Antibody side chains at the surface of a TrmB domain

The target is a transcription regulator TrmB N-terminal domain-containing protein from a marine sediment metagenome.

Target sequence: MIKITKIDKILELLTERELTSLEISTKLGIDKDILYPKLSRLDKENRTMRTNDKKPYKYIAITPKALLKQLYDIMDKKMKPISSLNEIEQKSLTKIEEMIE

Starting antibody Fv, with heavy and light chains each numbered sequentially: VH: DVQLQESGPSLVKPSQTLSLTCSVTGDSVKDRPWSWIRKFPGNRLEYMGYVNQDGSTYYNPSLKSRISITRDTSKNQYYLDLNSVTTEDTATYYCANGGLEYWGQGTLVTVSA VL: DIVLTQSPATLSVTPGNSVSLSCRASQSISLILHWYQQKSHESPRLLIKYAFYLESGIPSRFRGRGRGTRFRLSINSVETEDFGMYFCQQSYNYHWTFGGGTKLEIK

Predicted starting complex, target first:
Amino acid sequence: MIKITKIDKILELLTERELTSLEISTKLGIDKDILYPKLSRLDKENRTMRTNDKKPYKYIAITPKALLKQLYDIMDKKMKPISSLNEIEQKSLTKIEEMIE
Amino acid sequence: DVQLQESGPSLVKPSQTLSLTCSVTGDSVKDRPWSWIRKFPGNRLEYMGYVNQDGSTYYNPSLKSRISITRDTSKNQYYLDLNSVTTEDTATYYCANGGLEYWGQGTLVTVSA
Amino acid sequence: DIVLTQSPATLSVTPGNSVSLSCRASQSISLILHWYQQKSHESPRLLIKYAFYLESGIPSRFRGRGRGTRFRLSINSVETEDFGMYFCQQSYNYHWTFGGGTKLEIK
Repeated sequence: MIKITKIDKILELLTERELTSLEISTKLGIDKDILYPKLSRLDKENRTMRTNDKKPYKYIAITPKALLKQLYDIMDKKMKPISSLNEIEQKSLTKIEEMIE
Repeated sequence: DVQLQESGPSLVKPSQTLSLTCSVTGDSVKDRPWSWIRKFPGNRLEYMGYVNQDGSTYYNPSLKSRISITRDTSKNQYYLDLNSVTTEDTATYYCANGGLEYWGQGTLVTVSA
Repeated sequence: DIVLTQSPATLSVTPGNSVSLSCRASQSISLILHWYQQKSHESPRLLIKYAFYLESGIPSRFRGRGRGTRFRLSINSVETEDFGMYFCQQSYNYHWTFGGGTKLEIK
């Protein structure tokens, strides 16, 4: 039997959609003093990335499912071509291209 | 469930304005972008343009200033007007959401004298 | 304009066999390429977004691959309901364009 960690639960949420640290804390019932070190670890391990430039910051898992959904939300729902993507949005596309290999 | 339905004339004379309506159910026209696409005889598809949730528009440069896409959020409809049509505008016209996930059934418009 | 060239124009196949359809872009479009199916007297149906992402409800016998300028749509074990037109479409820039289509027909 495999034990499900708090890191695993955070990643599961962030695979489904981008969330703020407050949203993660609320959904999992995790205090922010416990959450922030885990978010920092995930960022250092390149398992999540930030998706916006203005507070409150949102995060997403670096997985094909999550990044493709974000790309769909940016380009199709907001009707933005690649020439209008900001640096963070462009990084998401680059991550997807790297992962398809 | 989102559904789209085109309506309008099936025959338009050269030099007139082609006007089509898309009626939307299961979603609100105000809340997201909406597109028009056409398919010519011979199976060639052309993206015509969209109206965004803020009312701003994008139009295919090949249609220049002949095209107008507008909406009426109170009727949950959006519209295509194509001015100064010629026989080359004969096509099946489709409405769709902005991402082209949901399409109407299409309506054939023939431009003939 | 970004020109999408689809080949072959017509592909004849016996049900149960597998096929691969090609779409080539005139410039790199990253993975911003989508596939549609249109059967006779029906509207286009979205199959695949962003080169490889299978839309909900689309059978797993459909598979997309490619990036840059060369893309393919594969159908493993073609079924009778798969016959019809297939189009690729790019949304890389504001001026969205479609390929000329491939007709998949029964041999």

Every structure and effect described here comes from computational prediction, and none has been measured.

1. With heavy Tyr50 to Val, light Ser30 to Asp, light Lys49 to Gln and light Ser91 to Gly, the predicted complex seems far more loosely bound than the starting design. The mutant cannot be placed reliably on the target. Originally, heavy Tyr50 rests on target Met79, light Ser30 hydrogen-bonds to target Glu97, and light Lys49 lies against target Tyr72 and forms a salt bridge with Asp76. Light Ser91 makes only marginal contact. Removing a positive charge near one target acid and adding a negative charge near another may both be costly, but the effects cannot be separated.

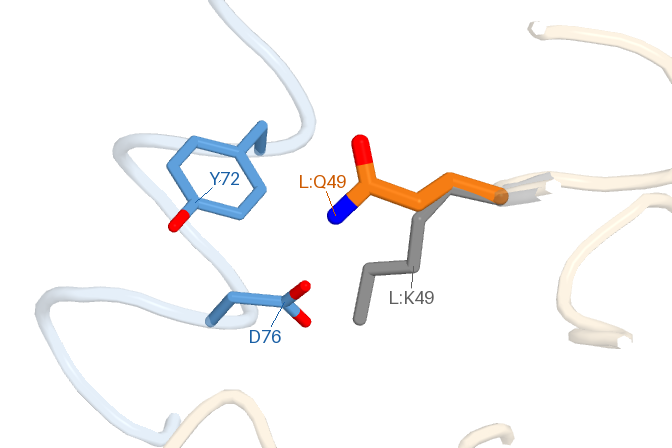
Light Lys49 to Gln, overlaid on the earlier pose near target Tyr72 and Asp76, with the old side chain gray, the new one orange and target residues blue. Throughout, dashed lines are the polar contacts of just the one model drawn; the text counts only contacts that most of the models share.

2. For heavy Tyr50 to Ile, light Leu31 to Ile and light Tyr94 to Met, predicted binding holds about level, and the starting design is kept. Light residue 31 moves from target Ile96, Glu97 and Ile100 to Leu71 and Leu93, while light Met94 takes over the contact with target Pro81. Heavy Ile50 only grazes target Met79. Elsewhere, light Tyr53 gains contact with target Tyr72 and light Tyr92 loses a backbone hydrogen bond to target Ile82, so gains and losses may cancel.

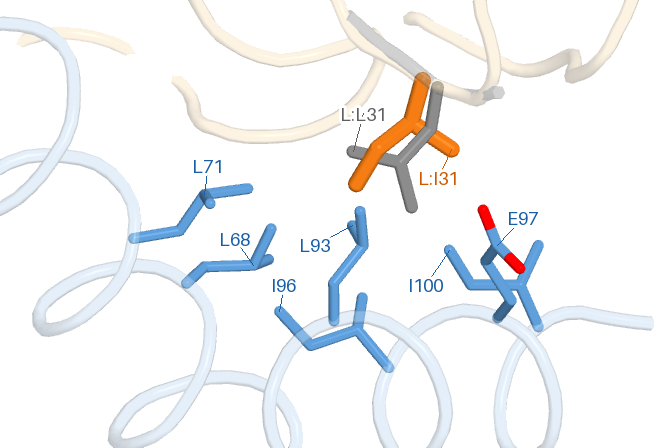
Light Leu31 to Ile among target Leu71, Leu93, Ile96, Glu97 and Ile100.

3. When it comes to heavy Gly98 to Leu, light Tyr50 to Gly, light Ser91 to Met and light Asn93 to Leu, predicted binding gets much worse. No dependable arrangement of the complex emerges. Light Tyr50, in CDR-L2, normally sets its ring against target Leu68, Leu71 and Tyr72 and hydrogen-bonds to Asp76, and glycine can supply none of this. That loss is a plausible cause, although the other replacements add bulk where there may be little room.

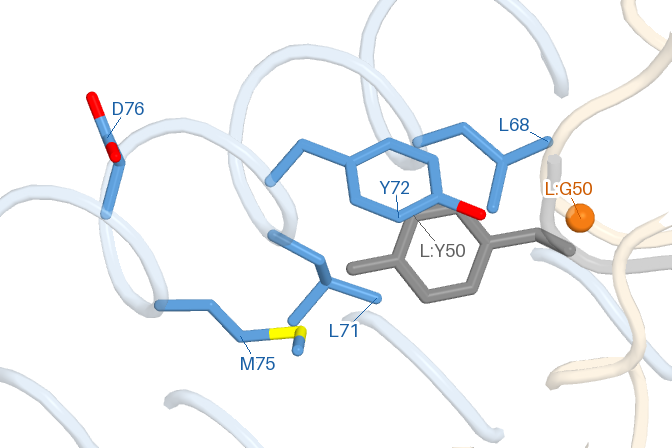
Light Tyr50 to Gly beside target Leu68, Leu71, Tyr72, Met75 and Asp76.

4. The light Tyr92 to Ala replacement is predicted to help binding, and this mutant becomes the best design so far. The CDR-L3 residue hydrogen-bonds to target Ile82 backbone to backbone, which requires no ring. Alanine keeps both that bond and the packing against Ile82, and light Ile32 now reaches the same target residue. The smaller side chain probably lets its neighbors fit more closely.

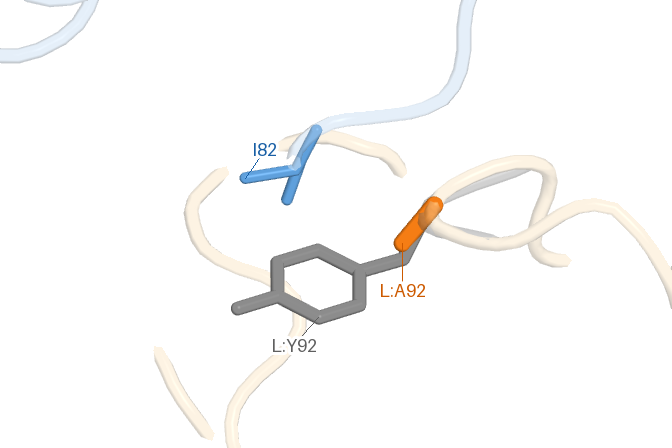
Light Tyr92 to Ala next to target Ile82.

5. With heavy Pro33 to Leu, heavy Gly98 to Trp and light Phe52 to Leu, the modelled complex seems much less tightly bound. Its geometry is too uncertain to yield new contacts. In the best design so far, heavy Pro33 lies against target Met79, heavy Gly98 sits at that residue's edge, and light Phe52 meets target Ile100. Crowding around Met79 is one possible explanation, since this mutant and the third both enlarge heavy Gly98, though neither does so alone.

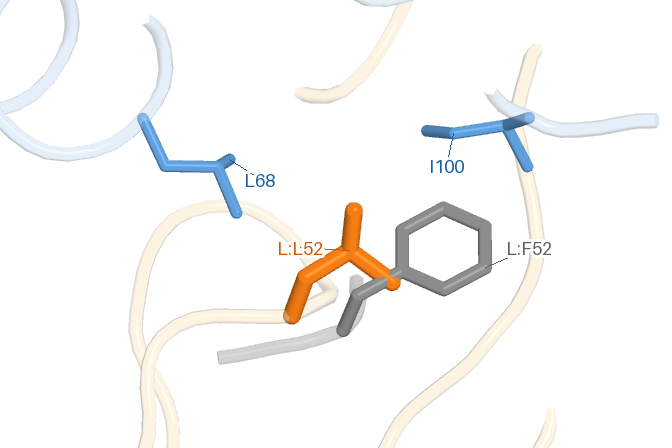
Light Phe52 to Leu near target Leu68 and Ile100.

6. For heavy Arg32 to Asp, heavy Gly99 to Ala, heavy Glu101 to Asp and light Leu31 to Ile, predicted binding improves, and all four are carried forward. Heavy Arg32 has no stable partner, whereas aspartate forms a salt bridge with target Lys77. Heavy Ala99 adds packing against target Tyr72 and Asp76. The shorter heavy Asp101 keeps its hydrogen bond to target Tyr72 without bringing a negative charge close to Asp76. Light Ile31 retains target Ile96 and exchanges Glu97 for the nonpolar Leu93. Better charge matching may contribute, but no replacement can be credited individually.

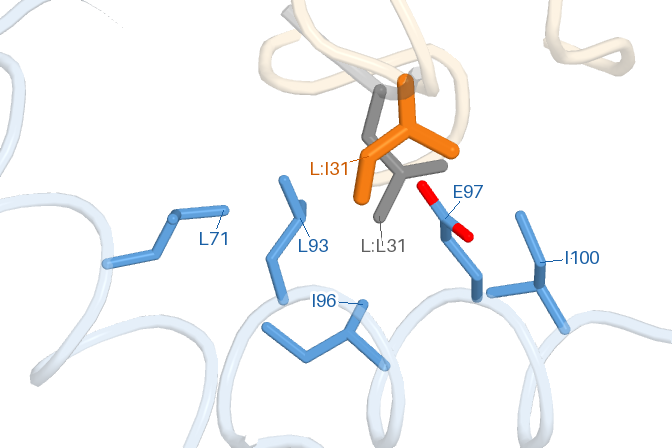
Light Leu31 to Ile with target Leu93, Ile96, Glu97 and Ile100.

7. For heavy Asn52 to Asp, light Ile31 to Leu and light Ala92 to Ser, binding is expected to hold, and none is adopted. Heavy residue 52 gives up only faint contacts with target Lys77, Lys78 and Met79. Light Leu31 shifts from target Leu93 toward Glu97 and Ile100, and light Ser92 preserves the backbone bond to target Ile82. Either branched side chain appears acceptable at light 31.

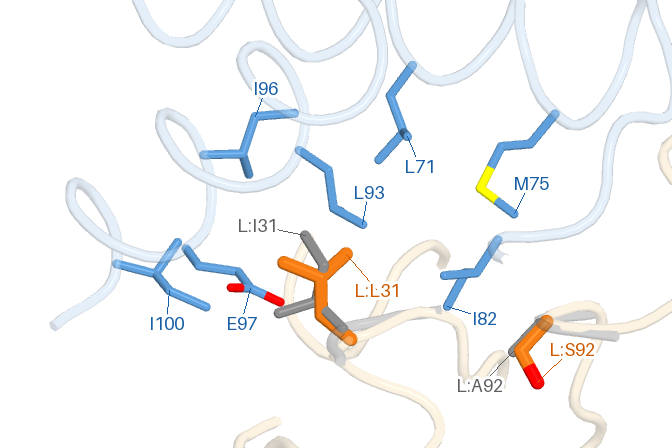
Light Ile31 to Leu and light Ala92 to Ser near target Ile82, Leu93, Ile96, Glu97 and Ile100.

8. When heavy Asp54 changes to Glu, predicted binding stays about where it was. Neither acid makes a lasting contact from this CDR-H2 position, so the extra length has no evident use. Aspartate is retained.

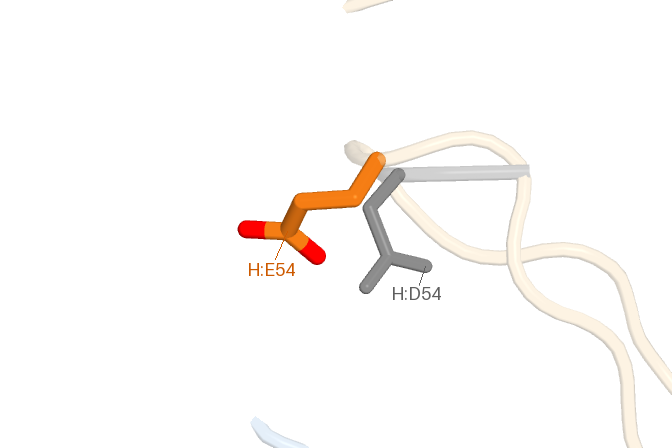
Heavy Asp54 to Glu, with no target residue near enough to be drawn.

9. The heavy Ala99 to Gly replacement is roughly neutral for predicted binding, and alanine stays. Glycine gives up the packing on target Tyr72 and barely reaches Asp76. Meanwhile, light Ile31 gains contact with target Glu97 and light Phe52 loses target Leu68. This reversal suggests that the alanine methyl group contributes little to the gain in the sixth mutant.

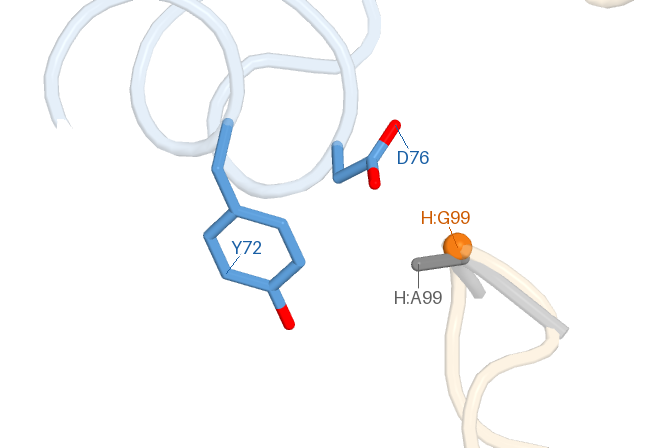
Heavy Ala99 to Gly beside target Tyr72 and Asp76.

10. With heavy Tyr50 to Ile, the predicted complex seems far more loosely bound. Isoleucine still touches target Met79, but heavy Pro33 no longer does, and heavy Gln53 loses its hydrogen bond to the backbone of target Lys77. A new bond from light Ser91 to target Asp76 does not compensate. The ring may help seat the heavy chain in this design. The second mutant tolerates the same replacement, however, so its cost seems to depend on the surrounding sequence.

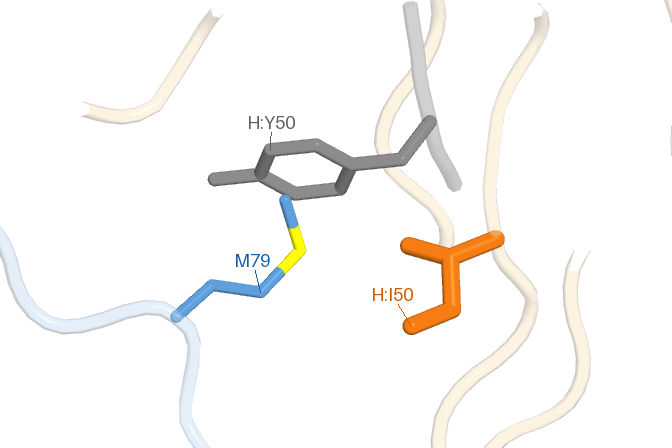
Heavy Tyr50 to Ile against target Met79.

11. For light Tyr94 to Val, predicted binding is essentially unchanged, and tyrosine is kept. Valine still rests on target Pro81, as methionine does in the second mutant, and light Lys49 picks up contact with target Tyr72. The proline apparently accepts nonpolar partners of several shapes.

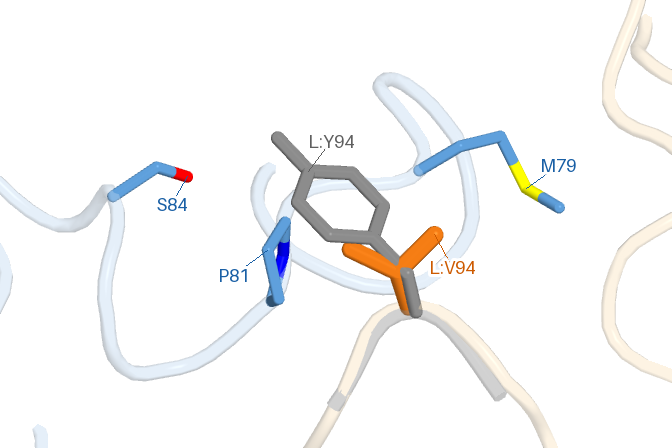
Light Tyr94 to Val near target Met79, Pro81 and Ser84.

12. For heavy Asn97 to Asp, light Ser30 to Asp and light Ile31 to Leu, binding is expected to fall sharply. Light Asp30 loses the hydrogen bond to target Glu97 and puts a like charge beside it, while lying against the nonpolar Ile82 and Leu93. Heavy residue 97 loses its slight contact with target Tyr72, and heavy Asp101 stops packing there. Light Leu31 makes the contacts tolerated in the seventh mutant, so suspicion falls on the new acids, especially light Asp30.

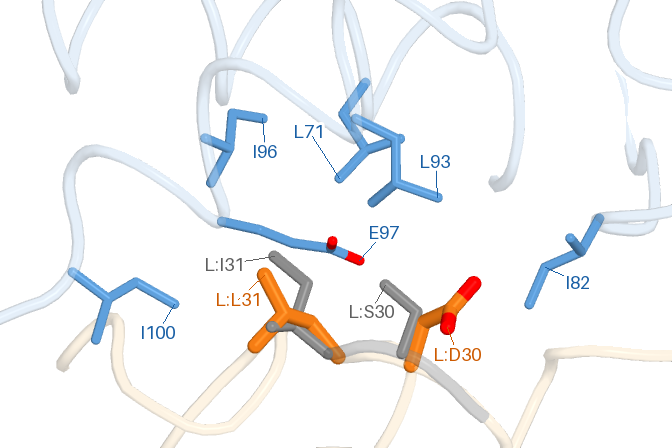
Light Ile31 to Leu and light Ser30 to Asp among target Ile82, Leu93, Ile96, Glu97 and Ile100.

13. When it comes to heavy Asn52 to Val, light Ser30 to Asp, light Lys49 to Arg and light Tyr50 to Phe, predicted binding gets far worse. Heavy Val52 gains packing on target Met79, and light Arg49 keeps the salt bridge to target Asp76. Light Phe50 preserves the ring contacts but lacks the hydroxyl that bonds to Asp76. Light Asp30 again confronts target Glu97. Repulsion there is a recurring suspect, although the missing hydroxyl may also matter.

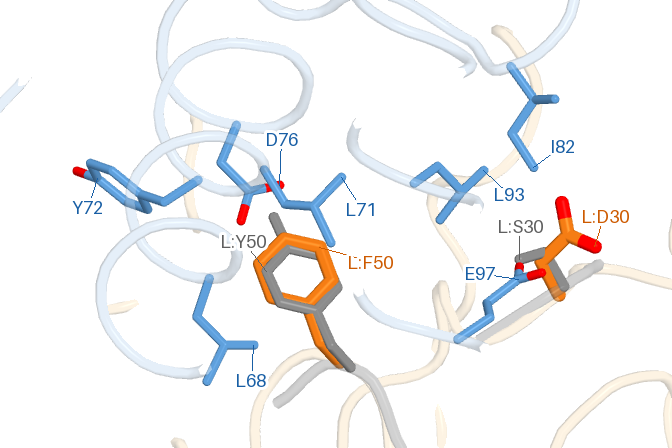
Light Tyr50 to Phe and light Ser30 to Asp with target Leu68, Leu71, Tyr72, Asp76 and Glu97.

14. Together, heavy Pro33 to Lys, heavy Ala99 to Lys and light Phe52 to Pro are predicted to hurt binding. Heavy Lys33 bonds to the backbone of target Lys77 and meets Lys78 and Met79, but heavy Asp32 and Gln53 lose their links to Lys77. Heavy Lys99 forms no salt bridge with target Asp76, and heavy Asp101 loses its bond to target Tyr72. Light Pro52 keeps target Ile100 but gives up Leu68 and Ile96. Both the disturbed polar contacts and the smaller nonpolar footprint could contribute.

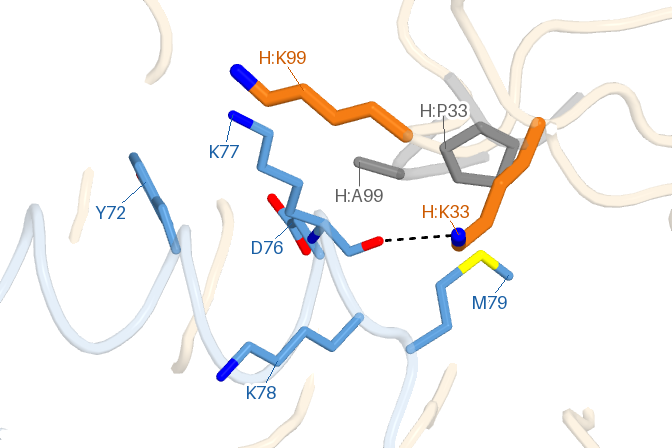
Heavy Pro33 to Lys and heavy Ala99 to Lys near target Tyr72, Asp76, Lys77, Lys78 and Met79.

15. With heavy Lys30 to Thr, heavy Asp54 to Glu and light Tyr53 to Ser, the predicted complex seems more tightly bound, and this mutant becomes the best design so far. Neither heavy position contacts the target steadily, and light residue 53 touches target Leu68 before and after. Heavy Pro33 gains packing on target Lys77, while heavy Asp101 loses its bond and packing with target Tyr72. These contacts do not explain the gain. Heavy Glu54 is neutral alone in the eighth mutant, which points tentatively to the other replacements.

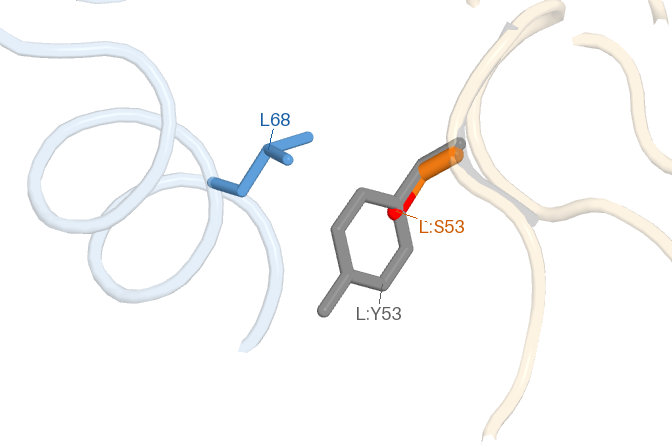
Light Tyr53 to Ser next to target Leu68.

16. For light Lys49 to Glu, predicted binding deteriorates. This framework residue trades its salt bridge with target Asp76 for one with Lys78, and adds a hydrogen bond and packing with Tyr72. The new contacts evidently do not make up for the old one, which suggests that a positive partner for Asp76 matters more.

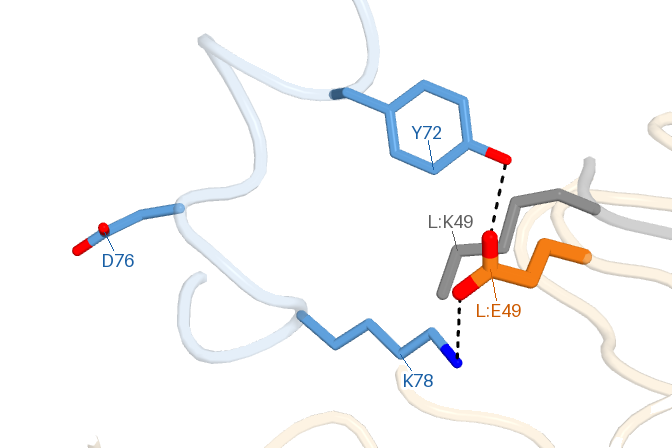
Light Lys49 to Glu among target Tyr72, Asp76 and Lys78.

17. For heavy Asp32 to Glu, heavy Asp101 to Ile, light Ser30 to Leu and light Ala92 to Leu, binding is expected to fall steeply. The prediction settles on no trustworthy complex. Leucine at light 30 cannot reproduce the serine's hydrogen bond to target Glu97, and at light 92 it restores bulk beside target Ile82. Heavy Glu32 lengthens the partner of target Lys77, while heavy residue 101 has little contact to lose. The responsible replacement cannot be identified.

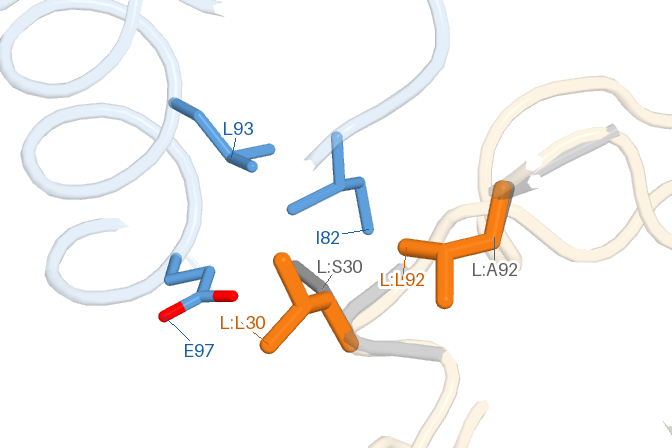
Light Ala92 to Leu and light Ser30 to Leu, overlaid on the earlier pose near target Ile82, Leu93 and Glu97.

18. When light Asn93 changes to Asp, predicted binding stays much as it was, and the replacement is not kept. Both side chains merely brush target Pro81. Light Arg67 gains a salt bridge with target Glu101, without a clear overall benefit.

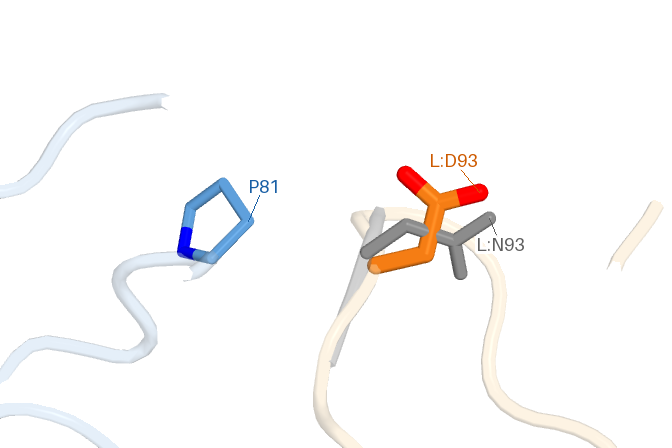
Light Asn93 to Asp beside target Pro81.

The best design overall is the fifteenth mutant, which has a confidently modelled interface and is predicted to bind far better than the starting antibody. It carries heavy Thr30, Asp32, Glu54, Ala99 and Asp101, with light Ile31, Ser53 and Ala92.

Final sequence: VH: DVQLQESGPSLVKPSQTLSLTCSVTGDSVTDDPWSWIRKFPGNRLEYMGYVNQEGSTYYNPSLKSRISITRDTSKNQYYLDLNSVTTEDTATYYCANGALDYWGQGTLVTVSA VL: DIVLTQSPATLSVTPGNSVSLSCRASQSISIILHWYQQKSHESPRLLIKYAFSLESGIPSRFRGRGRGTRFRLSINSVETEDFGMYFCQQSANYHWTFGGGTKLEIK

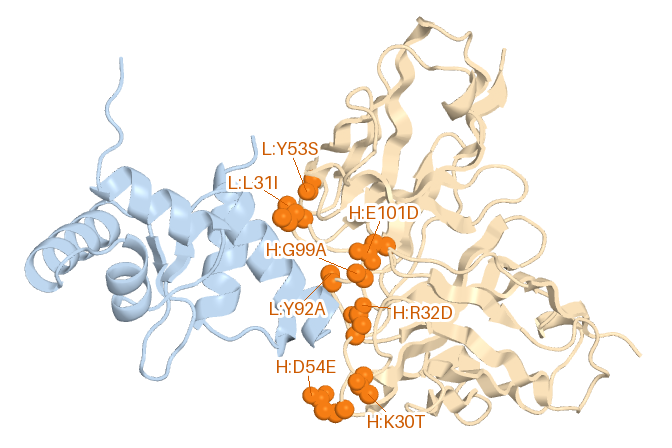
The final complex, with the target pale blue, the antibody pale orange and side chains that differ from the start as orange spheres.

Against this target, the predictions favor nonpolar cover for its helical surface. Light Tyr50 lies on target Leu68, Leu71 and Tyr72 while bonding to Asp76. Light Phe52 and a branched residue at light 31 cover the region of target Leu93, Ile96 and Ile100, and light Ile32 meets target Met75 and Ile82. Along the target's loop, Met79 is held by heavy Pro33, heavy Tyr50 and light Trp96. A small residue at light 92 suits the backbone bond to target Ile82, while light 94 accepts varied nonpolar side chains.

The favored polar partners are a positive residue at light 49 for target Asp76, aspartate at heavy 32 for target Lys77, and a small neutral hydrogen-bond donor at light 30 for target Glu97. Heavy Gln53 and light Arg67 add bonds to the target's backbone. On the evidence of single replacements, the predictions argue against glutamate at light 49 and, once the other contacts are established, isoleucine at heavy 50. Less certainly, because these occur only in combinations, they discourage an acid at light 30, bulk at heavy 98 and loss of the tyrosine at light 50.